User: What is the target, and where does the binder sit on it?

Advisor: The target is a haloacid dehalogenase-like hydrolase from Eubacteriales. The site combines a helical surface rich in aromatic and aliphatic side chains with polar, largely acidic loops. Every structure and binding outcome here comes from computation rather than measurement.

User: Here is the target: MNAFDFDKTIYDGDSTADFYFFCLKRHKKIIFLAPSLIAAFFKFYVFKKGTKTEFKEVMYRFLRFCNIDKDLKDFWSVNKNKIKQFYLKQKKSDDVIISASPEFLLKPVCNELEIINLIASRVDCKTGKYSGINCHGKEKVRRFYEIFGKDTKVEEFYSDSYSDTPMAEIAKRAYLVKQDKLFDWDFNE

And here is the starting minibinder, 67 residues long: GAEELRRGAEAFAYFFSLVEKLQDVEDPAPADEAELFAAYFDVAGFLRRFFRDMGLDADDSDSQSDF

Predicted structure:
């Protein structure tokens, strides 16, 4: 089976950021959460306090203003064309999408792509609360083996960032994705 | 430099003052709403430039951190 990161890998951009701004334009009251989001950003990234999960839970408070089922449907009707052609040309039904983005956000587009295997951050679509930790780095490997077992072979792995080197290490071949171009993974990075 | 940090502080102060003014208003006037959004996008732009200039770029694989 092949495994793919989602954002900046098979999707052109950041799907969570895109969804936030999409919802902000539809539910303008979300703007009044911005001060607390800015404060959380400084707390985590500048002052090095708290966890990334705590920051993301503040960011996801916007979901409380959303009509989540309709907003997700409308969002993907506009943004599914940002799925990259290199992926569409090679996709297989047994592909695994493995992402730090919320599972509730990616599930609808995975269904449209006929991809069953989605491993992503477990975030409540109404409260923005995590039921687990952010699905990134070594956590991607842990979650992959939890579902498929340690004997499962990853033939190819695709990602835009060397932070995914733990996943690349378990793959037979790994590729770094920059825009629409593929490069051999450099394990010396 | 010092001048950019001062401009940044002024942008944050202005945005926060607009939030404080408008957060309890049931239906803000369109002009006030537009000003609030413009101030927010200025803050967002400053944050992106600030972290780029300080070398504090977010991880590319975790694009949510650039929010």
């Amino acid at each position: 089976m092949n495994a793919f990161d989602f954002d900046k890998t098979i999707y052109d951009g950041d799907s969570t950021a895109d969804f936030y701004f999409f919802c902000l334009k539809r539910h303008k009251k979300i703007i009044f959460l911005a001060p607390s989001l800015i404060a959380a950003f400084f707390k985590f990234y500048v002052f090095k306090k708290g966890t990334k999960t705590e920051f993301k839970e503040v960011m996801y408070r916007f979901l409380r203003f959303c009509n989540i089922d309709k907003d997700l449907k409308d969002f993907w009707s506009v943004n599914k064309n940002k799925i990259k052609q290199f992926y569409l040309k090679q996709k297989k039904s047994d592909d695994v999408i493995i992402s730090a983005s919320p599972e509730f956000l990616l599930k609808p587009v995975c269904n449209e792509l006929e991809i069953i295997n989605l491993i992503a951050s477990r975030v409540d679509c109404k409260t923005g609360k995590y039921s687990g930790i952010n699905c990134h780095g070594k956590e991607k490997v842990r979650r992959f083996y939890e579902i498929f077992g340690k004997d499962t072979k990853v033939e190819e792995f695709y990602s835009d960032s060397y932070s995914d080197t733990p996943m690349a290490e378990i793959a037979k071949r790994a590729y770094l994705v920059k825009q629409d171009k593929l490069f051999d993974w450099d394990f010396n990075e | 430099g010092a001048e950019e940090l001062r401009r940044g502080a002024e942008a944050f102060a202005y945005f926060f003052s607009l939030v404080e003014k408008l957060q309890d208003v049931e239906d803000p006037a369109p002009a006030d709403e537009a000003e609030l959004f413009a101030a927010y996008f200025d803050v967002a732009g400053f944050l992106r430039r600030f972290f780029r200039d300080m070398g504090l770029d977010a991880d590319d694989s975790d694009s949510q951190s650039d929010f």

How do they meet?

Advisor: Two binder helices lie against the target's helices, and the binder's tail reaches toward the loops. Each round compares an edit with the parent, the best design so far.

User: Binder Leu36, in helix 2, rests against target Ile31 and Phe32. If we make Leu36Gly, do we lose predicted affinity?

Advisor: Yes, predicted affinity falls, and the variant has no reliable pose. Glycine removes the hydrophobic side chain and probably loosens the helix too. Leucine stays.

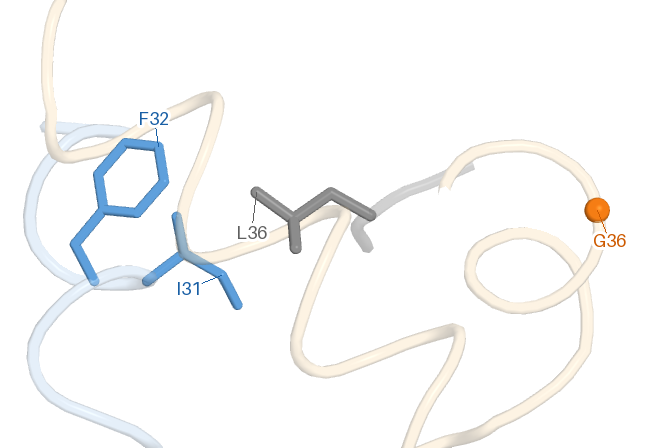
Leu36Gly beside target Ile31 and Phe32, with the old side chain in gray, the new residue in orange and target residues in blue. In every panel, a dashed line is a polar contact in that particular model; the description keeps to bonds found in a majority of the models.

User: Binder Leu22, in helix 1, also touches target Phe32. Is Leu22Ala predicted to gain affinity?

Advisor: No, it reduces predicted affinity and is dropped. The binder cannot be placed with confidence, perhaps because alanine is too short to reach that ring.

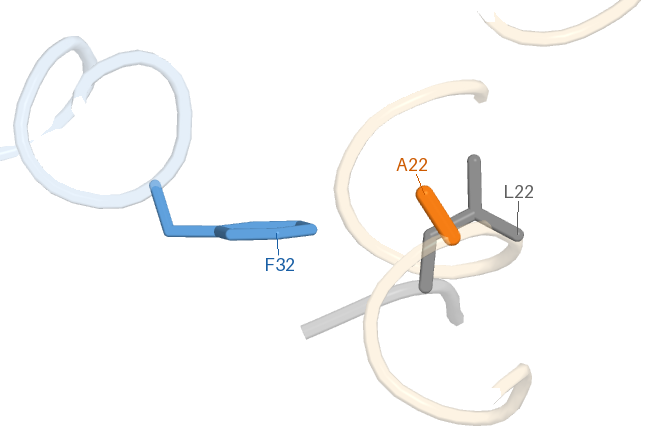
Leu22Ala beside target Phe32.

User: In the binder's tail, Asp59 hydrogen-bonds to target Ser161 and Ser163. What's the binding verdict on Asp59Thr?

Advisor: Indifferent: no real change is predicted, so the parent stands. Threonine only grazes target Ser161, which suggests those hydrogen bonds contribute little.

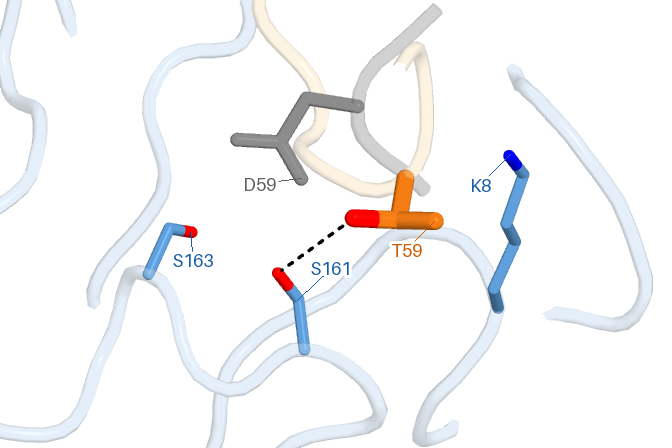
Asp59Thr near target Lys8, Ser161 and Ser163.

User: Back at binder Leu36, against target Ile31 and Phe32, is Leu36Val predicted to strengthen or weaken binding?

Advisor: To weaken it, with no dependable pose. Valine, like glycine, is shorter than leucine and less suited to a helix, so either reach or helix stability could be responsible. Leucine remains.

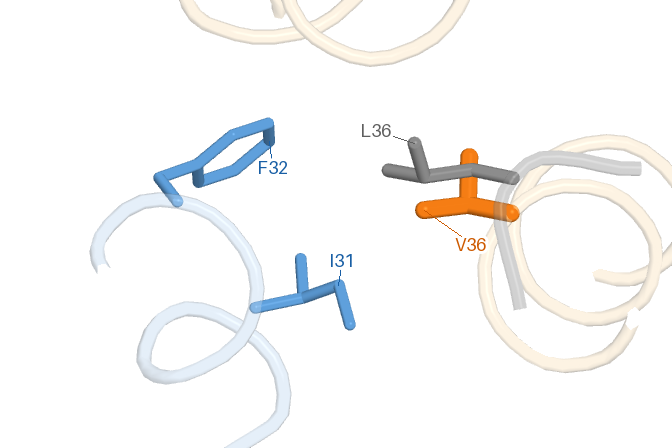
Leu36Val beside target Ile31 and Phe32.

User: Binder Gln23, in helix 1, lies against target Phe32. Does Gln23Trp improve predicted binding?

Advisor: No, predicted binding is worse, so glutamine stays. No trustworthy pose emerges, though a bulky indole may simply not fit there.

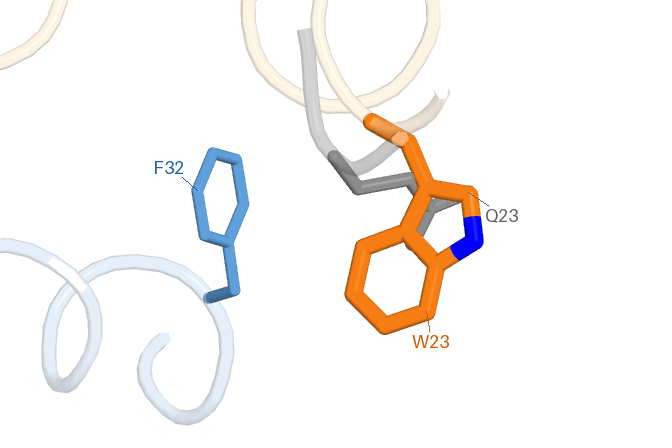
Gln23Trp beside target Phe32.

User: Binder Asp66, in the tail, has no lasting target contact. If Asp66Pro goes in, is the modelled complex more or less stable?

Advisor: Far more stable in the prediction, and this becomes the parent. Proline nestles against target Tyr20, Leu37 and Met59, while binder Asp62 gains contacts with target Asn134 and His136. Hydrogen bonds from binder Tyr40 to target Tyr20 and binder Asp59 to target Ser161 disappear. A nonpolar ring likely suits this hydrophobic patch better than a carboxylate, and may also stiffen the tail.

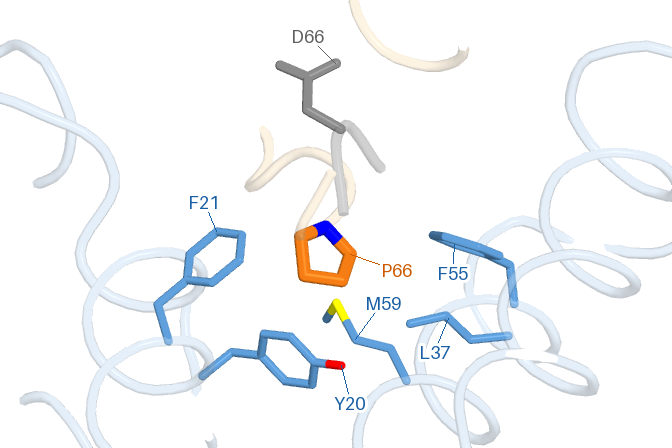
Asp66Pro among target Tyr20, Phe21, Leu37, Phe55 and Met59.

User: Binder Val43, in helix 2, touches target Ile38. If we make Val43Met, do we lose predicted affinity?

Advisor: No, predicted affinity is kept, though with no gain the parent stands. Methionine still meets target Ile38, while binder Phe15 loses contact with target Pro35 and Ile38. The longer, flexible chain seems to fit at some cost to a neighbor.

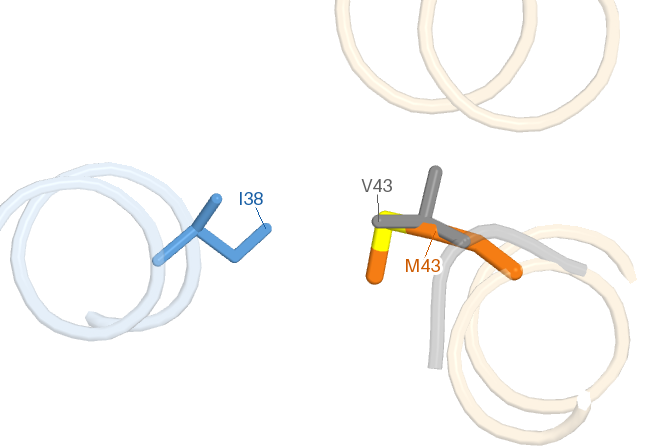
Val43Met beside target Ile38.

User: At that same contact with target Ile38, is Val43Trp a predicted gain in affinity?

Advisor: No, it sharply reduces predicted affinity and leaves no credible pose. A space that accepts valine or methionine probably cannot take a large, rigid ring system. Valine stays.

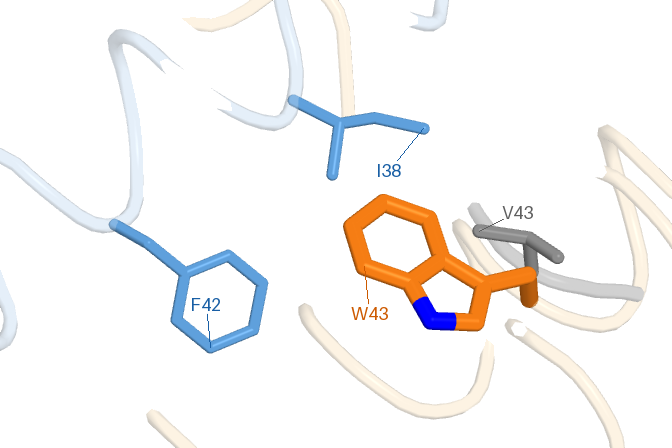
Val43Trp near target Ile38 and Phe42.

User: In the parent, the binder's terminal Phe67 sits against target Leu37, Ile38 and Phe41. What's the verdict on Phe67Gln?

Advisor: Unfavorable: weaker predicted binding, so it is set aside. Glutamine finds no stable partner, and binder Leu56 loses contact with target Tyr45. A polar amide is presumably a poor match for the hydrophobic patch that holds the ring.

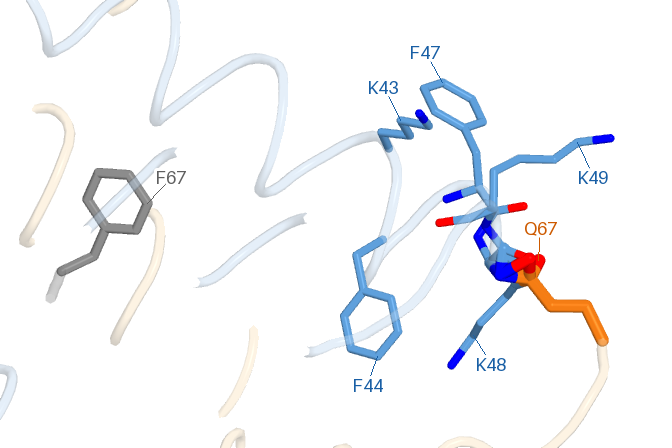
Phe67Gln with target Lys43, Phe44, Phe47, Lys48 and Lys49.

User: Binder Phe15, in helix 1, covers target Ala34, Pro35 and Ile38. Is Phe15Asp predicted to strengthen or weaken binding?

Advisor: To weaken it greatly, and the binder's placement becomes uncertain. Aspartate would remove the ring's packing and press a charge against nonpolar surface, likely a double penalty. Phenylalanine stays.

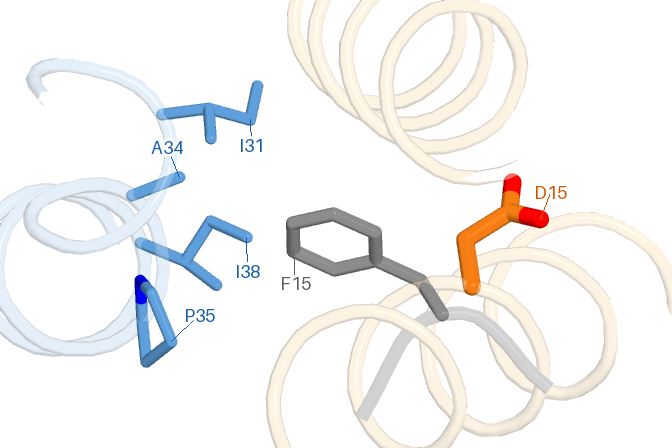
Phe15Asp near target Ile31, Ala34, Pro35 and Ile38.

User: Returning to binder Leu22, on target Phe32, does Leu22Asn improve predicted binding?

Advisor: No, the prediction is roughly neutral, and the parent is unchanged. Asparagine still reaches target Phe32. Set beside alanine, this suggests that size matters more here than hydrophobicity.

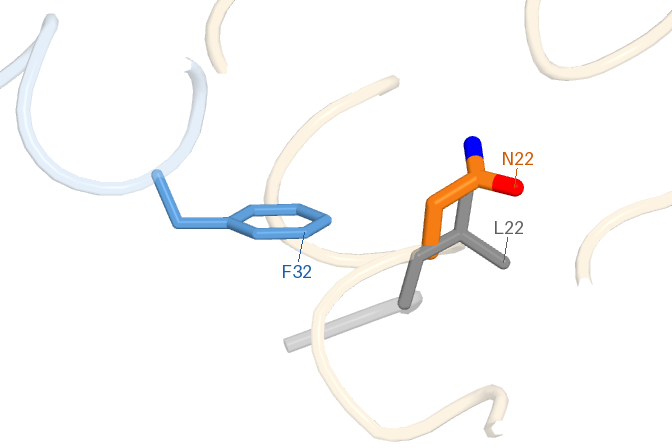
Leu22Asn beside target Phe32.

User: Binder Ala44, in helix 2, makes no consistent target contact. With Ala44Val, is the modelled complex more or less stable?

Advisor: It is predicted to be much more stable, so the edit joins Asp66Pro in the parent. Valine reaches target Phe21, and binder Tyr40 regains its hydrogen bond to target Tyr20 and its contact with target Leu24, although backbone bonds to target Lys29 are lost. The added methyl groups plausibly fill a gap.

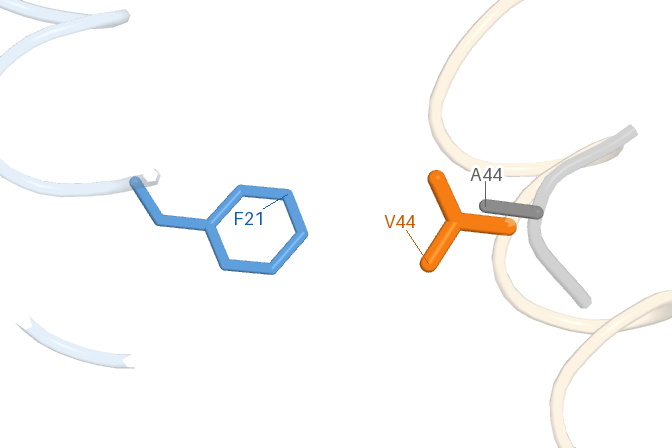
Ala44Val beside target Phe21.

User: A helical turn along, binder Arg48 just brushes target Phe21. If we make Arg48Leu, do we lose predicted affinity?

Advisor: Yes, predicted affinity falls, so arginine stays. Leucine makes no persistent contact, and the pose shifts, moving binder Pro66 from target Tyr20 toward target Phe41 and Tyr45. That displacement may be the cost, but the contacts don't explain why it happens.

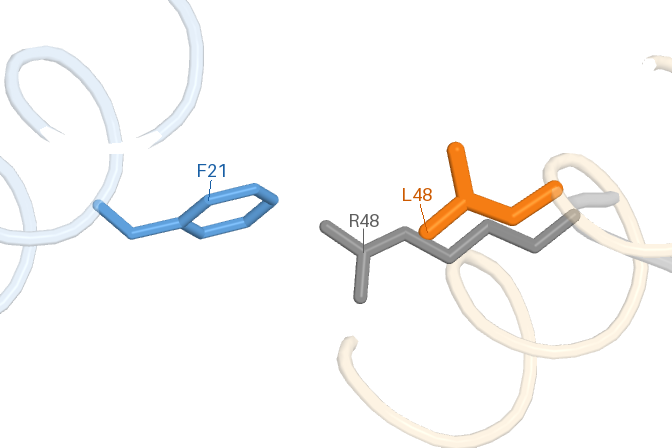
Arg48Leu near target Phe21.

User: Binder Leu56, in the loop after helix 2, lightly touches target Tyr45 and Lys48. Is Leu56Trp expected to gain affinity?

Advisor: No, predicted affinity is about unchanged, and leucine is retained. Tryptophan settles against target Tyr45, but the tail gains a bond to target Thr16 while losing contact with target Asp5 and Ala100. These changes may cancel.

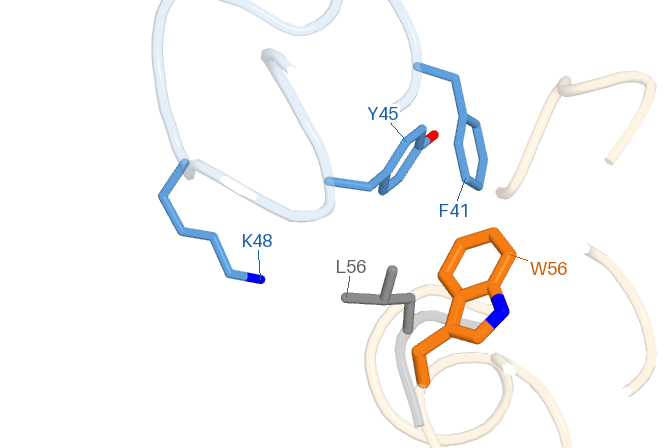
Leu56Trp near target Phe41, Tyr45 and Lys48.

User: Binder Glu26, in the loop between the helices, has no firm target contact in this parent. What's the verdict on Glu26Trp?

Advisor: Strongly unfavorable: much weaker predicted binding, with no reliable pose, so glutamate stays. The contacts offer no explanation, though the loop may need a polar residue to keep its shape.

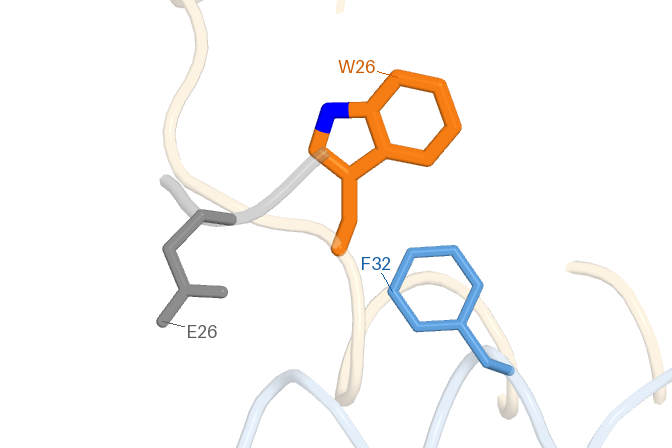
Glu26Trp near target Phe32.

User: Binder Phe67 still lies against target Leu37, Ile38 and Phe41. Is Phe67Ala predicted to strengthen or weaken binding?

Advisor: To weaken it severely, so the ring is kept. Alanine has no steady hold on the target, and binder Pro66 slips off target Tyr20 and Phe21. Together with the glutamine result, this suggests the ring anchors the end of the tail.

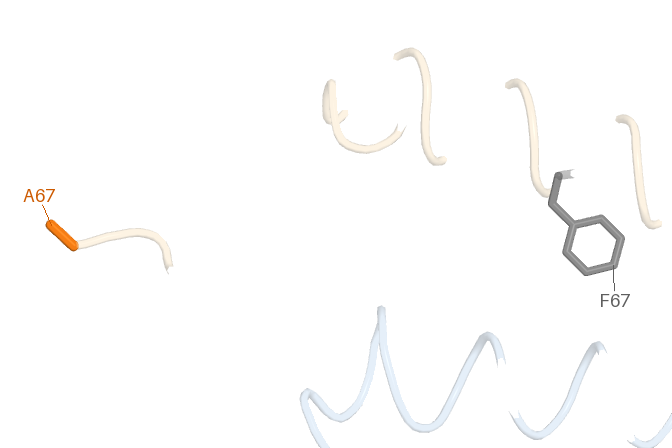
Phe67Ala in close-up.

User: Again at binder Leu22, against target Phe32, does Leu22Tyr improve predicted binding?

Advisor: No, it is predicted to be about neutral, so leucine stays. Tyrosine keeps the contact, and binder Glu26 gains a salt bridge to target Lys29. Varied side chains apparently serve, provided they reach target Phe32.

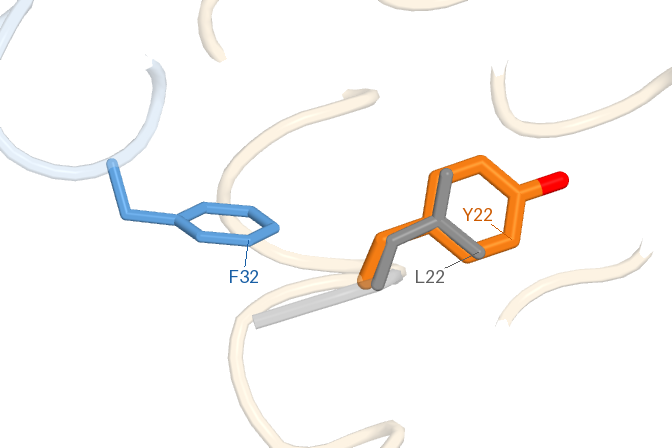
Leu22Tyr beside target Phe32.

User: Binder Phe51, in helix 2, leans on target Phe41 and Tyr45. With Phe51Lys, is the modelled complex more or less stable?

Advisor: More stable by prediction, and the edit is carried forward. Lysine still lies against both rings and adds a hydrogen bond to target Tyr45. In the tail, binder Asp60 also bonds to that tyrosine and binder Ser61 trades target Asp5 for Ser161. Lysine's carbon chain probably preserves the packing while its amine supplies a polar partner.

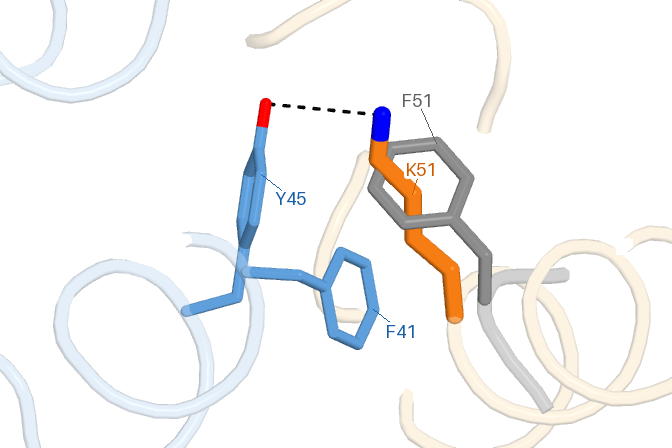
Phe51Lys beside target Phe41 and Tyr45.

User: Which design ranks best overall?

Advisor: The one carrying Asp66Pro, Ala44Val and Phe51Lys. It has a confidently modelled interface and is predicted to bind far better than the start.

Its sequence is: GAEELRRGAEAFAYFFSLVEKLQDVEDPAPADEAELFAAYFDVVGFLRRFKRDMGLDADDSDSQSPF

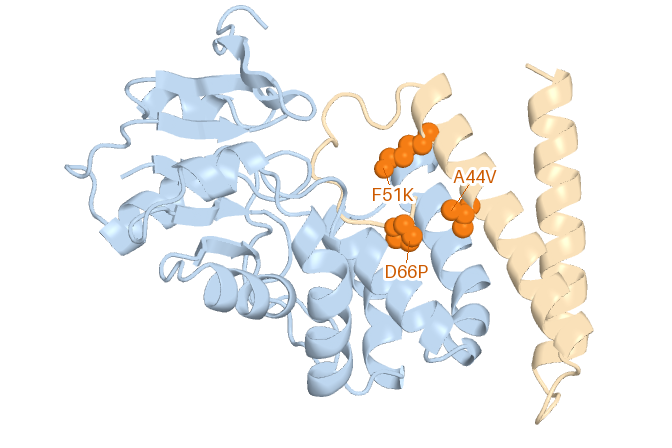
The whole final complex, with the target in pale blue, the binder in pale orange and the side chains from Ala44Val, Phe51Lys and Asp66Pro as orange spheres.

User: What does this target want from a binder?

Advisor: The predictions favor well-fitted hydrophobic side chains along the target's helices. That means binder Phe15 over target Ala34 and Ile38, binder Leu36 against target Ile31 and Phe32, valine or methionine at binder position 43, and binder Val44 against target Phe21. In the tail, they favor binder Pro66 on target Tyr20, Phe21 and Met59, followed by binder Phe67 on target Leu37, Ile38 and Phe41. At binder position 51 they prefer lysine, which can both pack against and hydrogen-bond to target Tyr45. Binder position 22 seems mainly to need reach, while 56 and 59 tolerate the changes tried.

The predictions disfavor shortening binder Leu36, cutting Leu22 to alanine, putting aspartate in place of Phe15, or giving up the Phe67 ring. They also warn against adding hydrophobic side chains indiscriminately: tryptophan at binder positions 23, 26 or 43 and leucine at 48 all weaken predicted binding.